A single tryptophan, set in a helix beside a proline-rich loop, marks this site on the enamine deaminase RidA from Amycolatopsis australiensis. All structures and outcomes described here are computed, not measured.

The target sequence is: MVTIERQNPPGLHTPPGYHHVTTTTARRTVYLAGQCPLSPAGEVVAGGLARQVAQVASNTAAALAAAGATPADVVRTVIYVVTTERETLSEVWAQLTTSEIAEAFTSASTLLGVAQLGYPGQLVELEVTAALD

The 86-residue minibinder starts as: SSELEKELKKKVAEVVGDPEKFEKLLREVVKEYPKEAKKLLRKMLMMAYEALKHKKASGELTQEEVEELQKKARQIVRKLVKEVDQ

The predicted pose of the binder on its target:
Amino acid sequence: MVTIERQNPPGLHTPPGYHHVTTTTARRTVYLAGQCPLSPAGEVVAGGLARQVAQVASNTAAALAAAGATPADVVRTVIYVVTTERETLSEVWAQLTTSEIAEAFTSASTLLGVAQLGYPGQLVELEVTAALD
Amino acid sequence: SSELEKELKKKVAEVVGDPEKFEKLLREVVKEYPKEAKKLLRKMLMMAYEALKHKKASGELTQEEVEELQKKARQIVRKLVKEVDQ
Repeated sequence: MVTIERQNPPGLHTPPGYHHVTTTTARRTVYLAGQCPLSPAGEVVAGGLARQVAQVASNTAAALAAAGATPADVVRTVIYVVTTERETLSEVWAQLTTSEIAEAFTSASTLLGVAQLGYPGQLVELEVTAALD
Repeated sequence: SSELEKELKKKVAEVVGDPEKFEKLLREVVKEYPKEAKKLLRKMLMMAYEALKHKKASGELTQEEVEELQKKARQIVRKLVKEVDQ
């Protein structure tokens, strides 16, 4: 019947679009490698944070499609942003939740500021888990 | 600016419960601030989330109503961001 369920229990606050609890009975778990803002040529894209977020969203959509999944199949996200500013985290959240993979962020989601990420110049990385039957 | 953001927060809070009025406000902002349009649209989505949280806390809206309005706000902002990109 329902293979993915998203809940905001009454005793917890109303989140800005994600759900506190995502559960699944799906038989397959899809783990994506951390999605980075690299072009197909392997370069971290130019143009700053907003451009990198767009590239990560595109790369995530492609990786999900390769596994036969859609953003609606996502059960867990972790978003890493190189920043010390809460406002930058809000901007990334707003961009991702209005991107081509927006539905992924209705799942259980974590948003973090971090000191560094793995590729030189990299400002954002997205960790995604999906569930498929 | 900070003054524009304060004004937009007030306007968003007034219309967030009505998706048609919310979309009209966003389109006015896009027309008036075309160079900043995508950034402002995304900020106004975050303002919408904050306003809806307060309306839930006050009892004006149920959790289900807030979640539905959040979904509509995301869909509207996504649509307008795409239009700005064209």

From the binder's third helix, Arg42 and Met46 lie against the target helix around Trp93 and Ala94, while Tyr49 meets target Pro16. The binder's fourth helix reaches from target Asn8 and Pro15 to Thr98 and Ser99. Each candidate is made from, and compared with, the best design so far, called the working design.

What happens when binder Lys31 changes to Glu? The mutation is predicted to be neutral and is not kept. Neither side chain makes lasting contact with the target from this spot in the second helix, which probably explains why reversing the charge matters little.

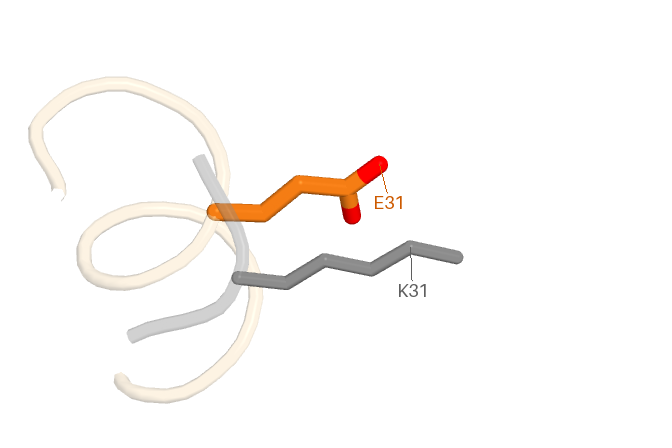
Lys31 to Glu, with the old side chain gray and the new one orange; target residues, blue in close-ups, are too distant to appear. Throughout, dashed lines are the polar contacts of just the one model drawn; the text counts only contacts that most of the models share.

How does the binder fare with Arg42 to Val, Tyr49 to Ile, Gln63 to His and Glu67 to Leu? The set is predicted to be strongly deleterious. The original residues touch target Ala94, Gln95, Pro16 and Asn8, and without them no reliable bound arrangement emerges. No single mutation can be blamed.

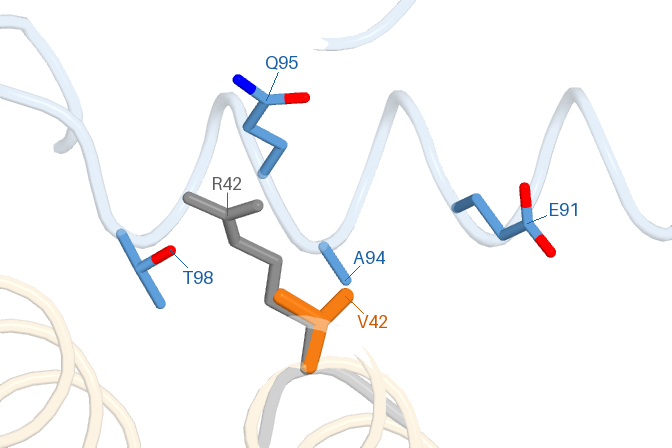
Arg42 to Val, overlaid on the earlier pose, with target Glu91, Ala94, Gln95 and Thr98.

What about Lys39 to Glu, Arg42 to Phe, Gln70 to His and Arg78 to Gln? This candidate is predicted to be deleterious. Phe42 and Gln78 preserve most of the old contacts, but Glu39 brings negative charge near target Glu91, and His70 trades a hydrogen bond to the target's Pro15 backbone for contact with Pro16. Binder Met46 also leaves target Trp93. Any of these could contribute.

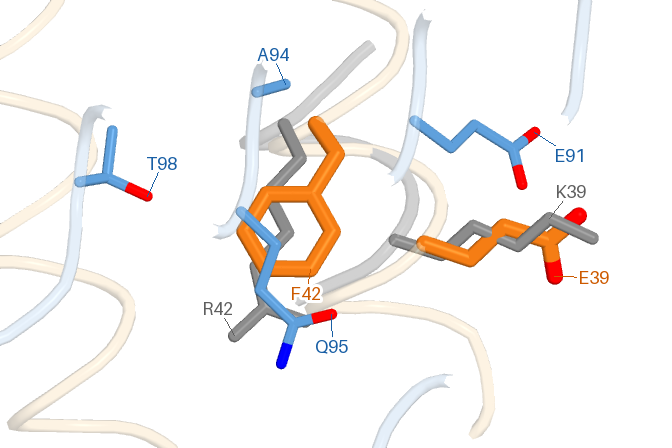
Arg42 to Phe and Lys39 to Glu, with target Glu91, Ala94, Gln95 and Thr98.

Does shortening binder Glu67 to Asp matter? The predicted effect is neutral, so Glu stays. Asp loses the hydrogen bond to target Asn8 and only grazes Asn8 and His19, while binder Lys53 gains contact with target Thr14. That bond appears replaceable.

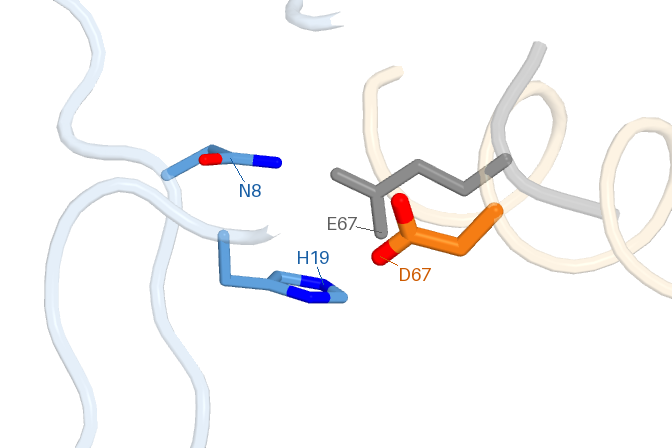
Glu67 to Asp, beside target Asn8 and His19.

What follows from Lys56 to His in the binder's third helix? It is predicted to be beneficial and enters the working design. Lys only brushes target Thr14, whereas His hydrogen-bonds to it, plausibly because a compact ring presents its nitrogen more steadily than a flexible chain. Binder Tyr49 also gains a hydrogen bond to target Thr97.

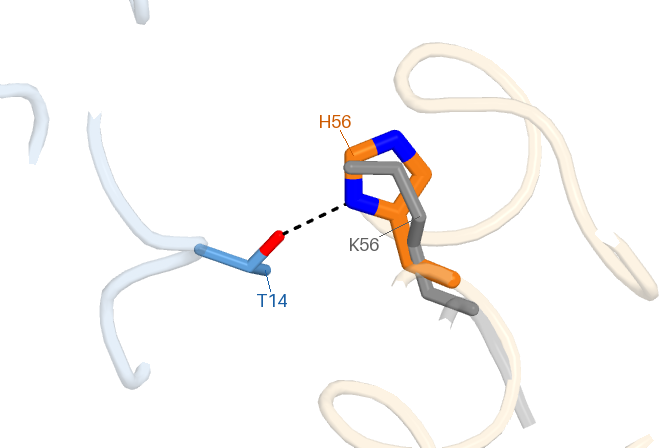
Lys56 to His, beside target Thr14.

How does Arg42 to Asn compare? The prediction is strongly deleterious. Asn still touches target Ala94 but no longer Gln95, suggesting that it is too short to cover this face of the helix. Binder Glu5 also comes near the like charge of target Glu87.

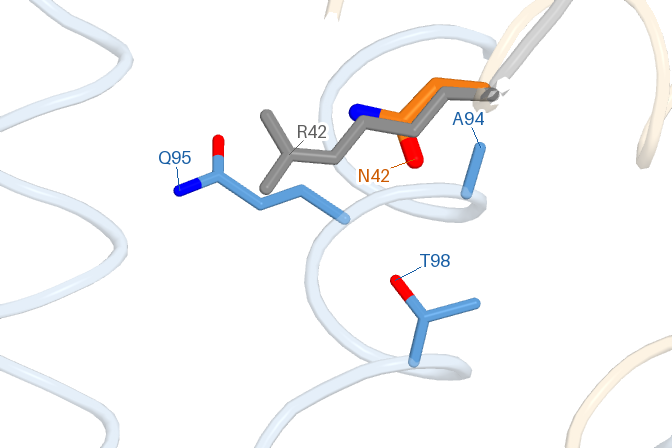
Arg42 to Asn, with target Ala94, Gln95 and Thr98.

What does Gln63 to Phe do in the binder's fourth helix? It is predicted to be deleterious. Gln rests on target Asn8, while the ring settles on target Pro10 and Thr14, and binder Lys53 loses its own contact with Thr14. The new packing may not repay what it displaces.

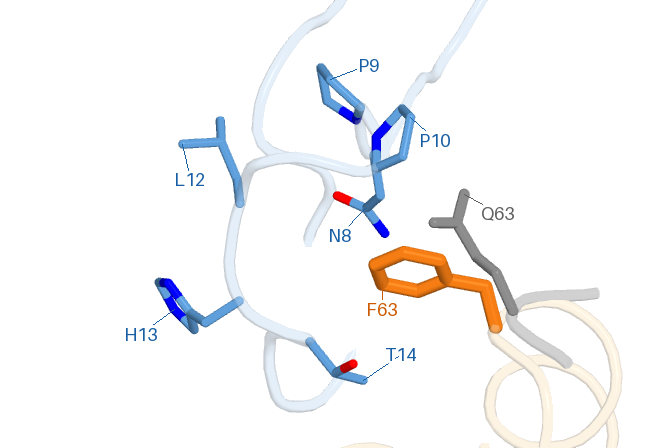
Gln63 to Phe, with target residues including Asn8, Pro10 and Thr14.

What comes of Arg42 to Tyr? This mutation is predicted to be beneficial and is carried forward. Tyr covers target Ala94 and Gln95 as Arg does, and binder Leu45 now joins it on Ala94. A broad, flat ring probably suits the shallow surface around a small alanine.

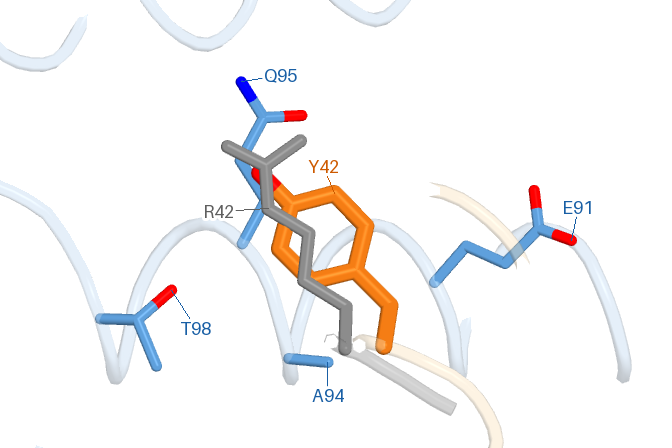
Arg42 to Tyr, with target Glu91, Ala94, Gln95 and Thr98.

Does binder Gln70 to Met make a difference? It is predicted to be neutral, and Gln remains. Met gives up the hydrogen bond to the target's Pro15 backbone, and binder His56 loses its bond to target Thr14. Other contacts may compensate: binder Lys43 forms a salt bridge with target Glu91, and binder Tyr49 switches its hydrogen bond from target Thr97 to the Thr14 backbone.

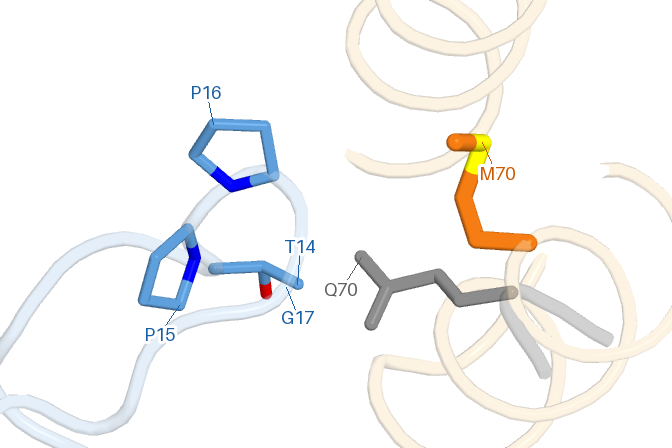
Gln70 to Met, with target Thr14, Pro15, Pro16 and Gly17.

What is the effect of Tyr42 to Ile? It is predicted to be strongly deleterious. With the ring gone from target Ala94 and Gln95, the binder cannot be placed with confidence. Hydrophobicity alone seems insufficient, perhaps because a short, branched side chain lacks the reach.

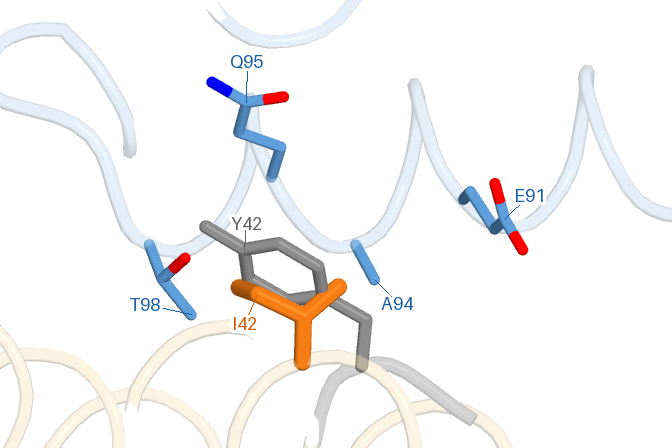
Tyr42 to Ile, with target Glu91, Ala94, Gln95 and Thr98.

How do Tyr42 to Met, Gln63 to Glu, Gln70 to Arg and Val77 to Ala perform together? The combination is predicted to be strongly deleterious, and it yields no dependable complex. It alters both the packing on target Ala94, Gln95 and Thr98 and the hydrogen-bond partners of target Thr14 and Pro15, so the causes cannot be separated.

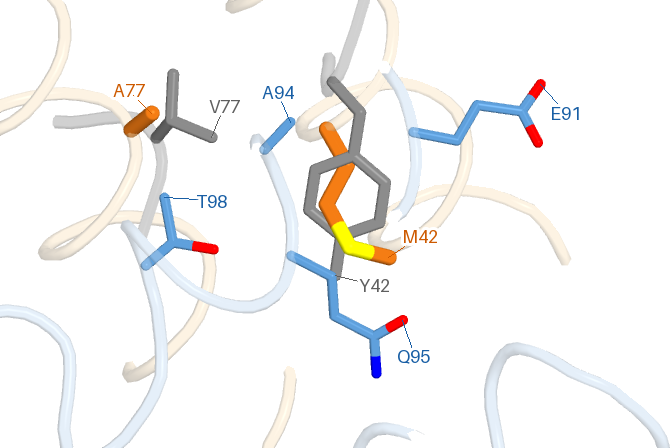
Tyr42 to Met and Val77 to Ala, with target Glu91, Ala94, Gln95 and Thr98.

What if the only mutation is Val77 to Tyr? A strongly deleterious effect is predicted. Val sits against target Thr98, and with Tyr the binder's placement becomes uncertain. The large ring may not fit where the two surfaces meet.

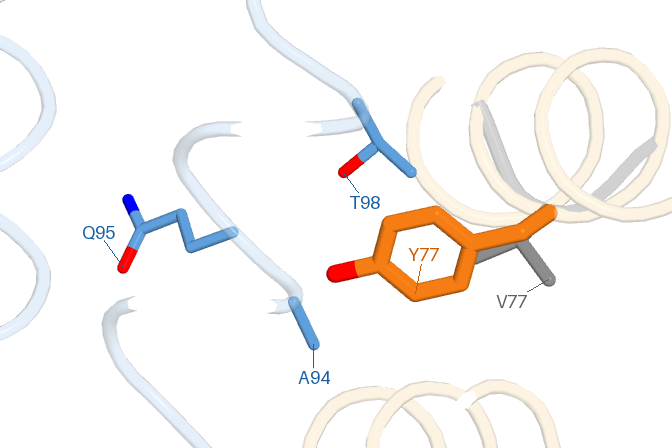
Val77 to Tyr, overlaid on the earlier pose, with target Ala94, Gln95 and Thr98.

Where does Lys43 to Ser leave the binder? The candidate is predicted to be neutral and is set aside. Ser loses the salt bridge to target Glu87 and makes no lasting contact in its place. Surface ion pairs often add little, since water competes for both charges, and that may apply here.

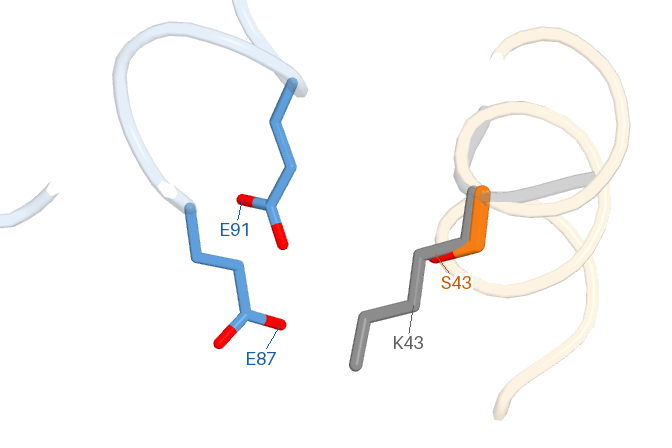
Lys43 to Ser, beside target Glu87 and Glu91.

What results from Tyr42 to Gln, Met46 to Arg, His56 to Thr and Arg74 to Leu? They are predicted to be strongly deleterious, leaving no trustworthy binding mode. Placing a charge where Met46 meets target Ser90, Trp93 and Ala94 could be costly. However, the set also replaces both adopted residues and a contact with target Thr97.

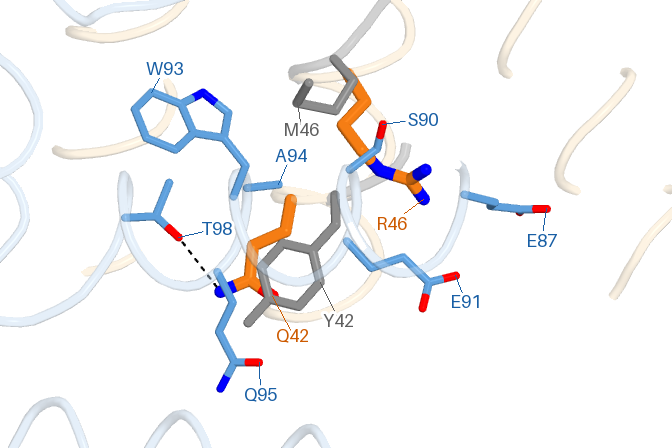
Tyr42 to Gln and Met46 to Arg, with target residues including Ser90, Trp93, Ala94 and Gln95.

How does the binder respond to Arg78 to Ile? The mutation is predicted to be strongly deleterious. Both residues lie against target Thr98, but the Ile side chain cannot replace Arg's hydrogen bond to the target's Ser99 backbone. This stretch of backbone appears to need a polar partner.

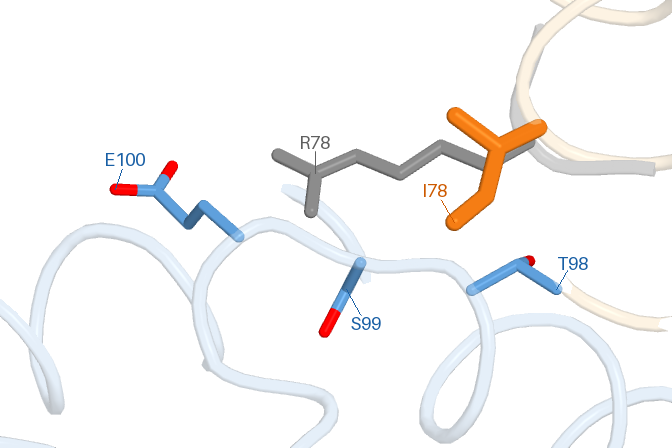
Arg78 to Ile, with target Thr98, Ser99 and Glu100.

What happens with Glu20 to Lys, Glu36 to Gln, Lys53 to Ala and Thr62 to Asn? The set is predicted to be beneficial, and all four join the working design. Only position 53 steadily touches the target, meeting Thr14 as either Lys or Ala. The contacts do not explain the gain or single out a mutation.

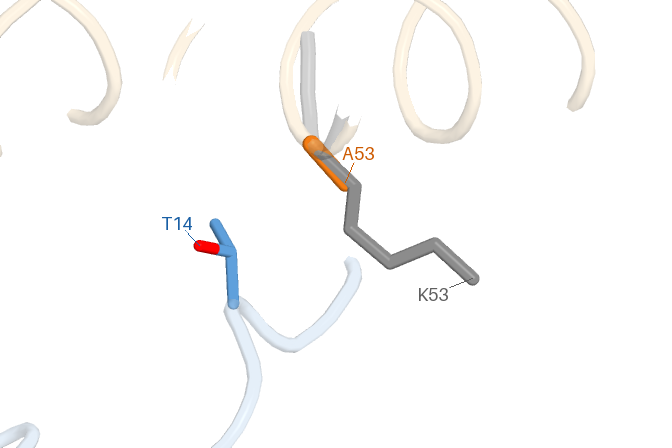
Lys53 to Ala, beside target Thr14.

What does Ala53 to Asn then do? It is predicted to be strongly deleterious. Ala nestles against target Thr14, whereas Asn hardly touches it, and binder Glu67 moves its hydrogen bond from target His19 to Asn8. Thr14 may prefer nonpolar carbon, from an Ala methyl or a Lys stem, to a short amide.

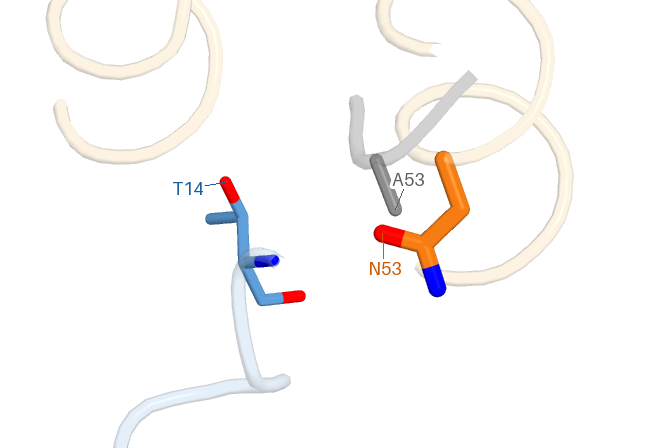
Ala53 to Asn, beside target Thr14.

How does trimming binder Gln70 to Ala turn out? The predicted effect is deleterious. The hydrogen bond to the target's Pro15 backbone disappears. Since Met loses it without penalty, the difference may lie in Ala's smaller size or the absence of compensating contacts.

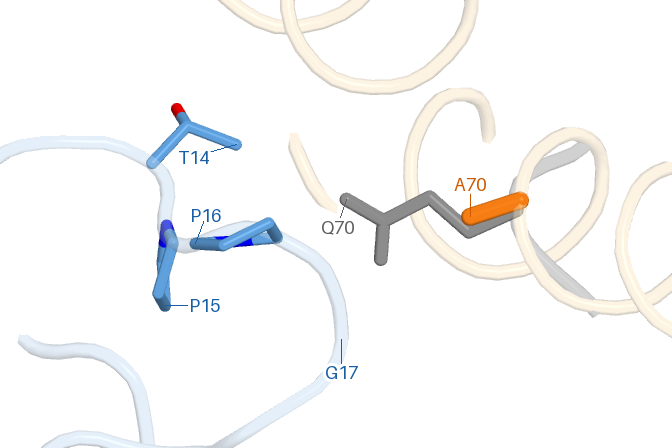
Gln70 to Ala, with target Thr14, Pro15, Pro16 and Gly17.

What about Arg78 to Ser? It is predicted to be neutral, so Arg stays. Ser still touches target Thr98 and hydrogen-bonds to its backbone instead of that of Ser99. Set beside the Ile result, this suggests that a backbone hydrogen bond matters more here than length or charge.

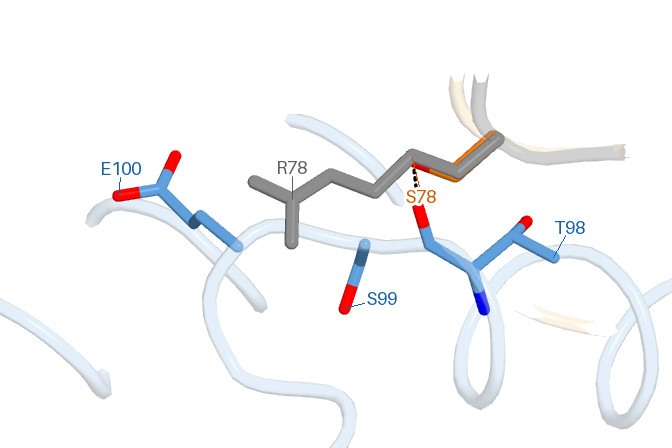
Arg78 to Ser, with target Thr98, Ser99 and Glu100.

The best design overall carries Glu20 to Lys, Glu36 to Gln, Arg42 to Tyr, Lys53 to Ala, Lys56 to His and Thr62 to Asn. It is predicted to be far better than the start, and its interface is modelled with confidence.

Its sequence is: SSELEKELKKKVAEVVGDPKKFEKLLREVVKEYPKQAKKLLYKMLMMAYEALAHKHASGELNQEEVEELQKKARQIVRKLVKEVDQ

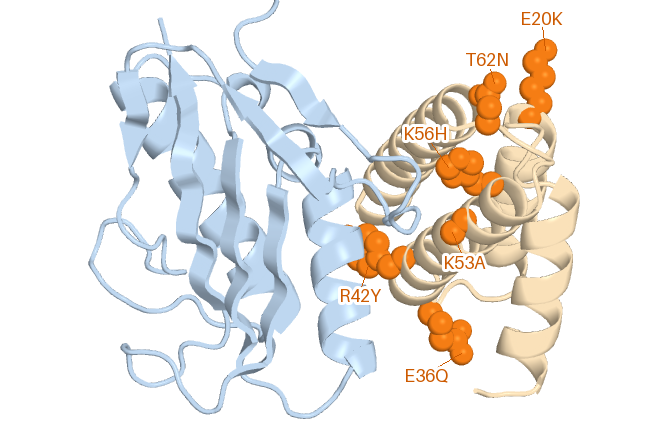
The final complex, with the target pale blue, the binder pale orange and side chains that differ from the start as orange spheres.

Against the target helix, the predictions favor a broad side chain at binder position 42, with Tyr the best tried, covering target Ala94 and Gln95. Binder Leu45, Met46, Tyr49 and Arg74 add contacts, though none is tested alone. Near target Thr98, the favored residues are a compact Val at binder position 77 and, at 78, one that can hydrogen-bond to backbone, such as Arg or Ser.

Against the target loop, the predictions favor binder His56 bonding to target Thr14, nonpolar contact from binder position 53, and Gln or Met over Ala at 70. The binder's Lys43 salt bridge and the length of its Glu67 seem less important. The predicted choices to avoid in the binder are Asn or Ile at 42, Asn at 53, Phe at 63, Tyr at 77 and Ile at 78.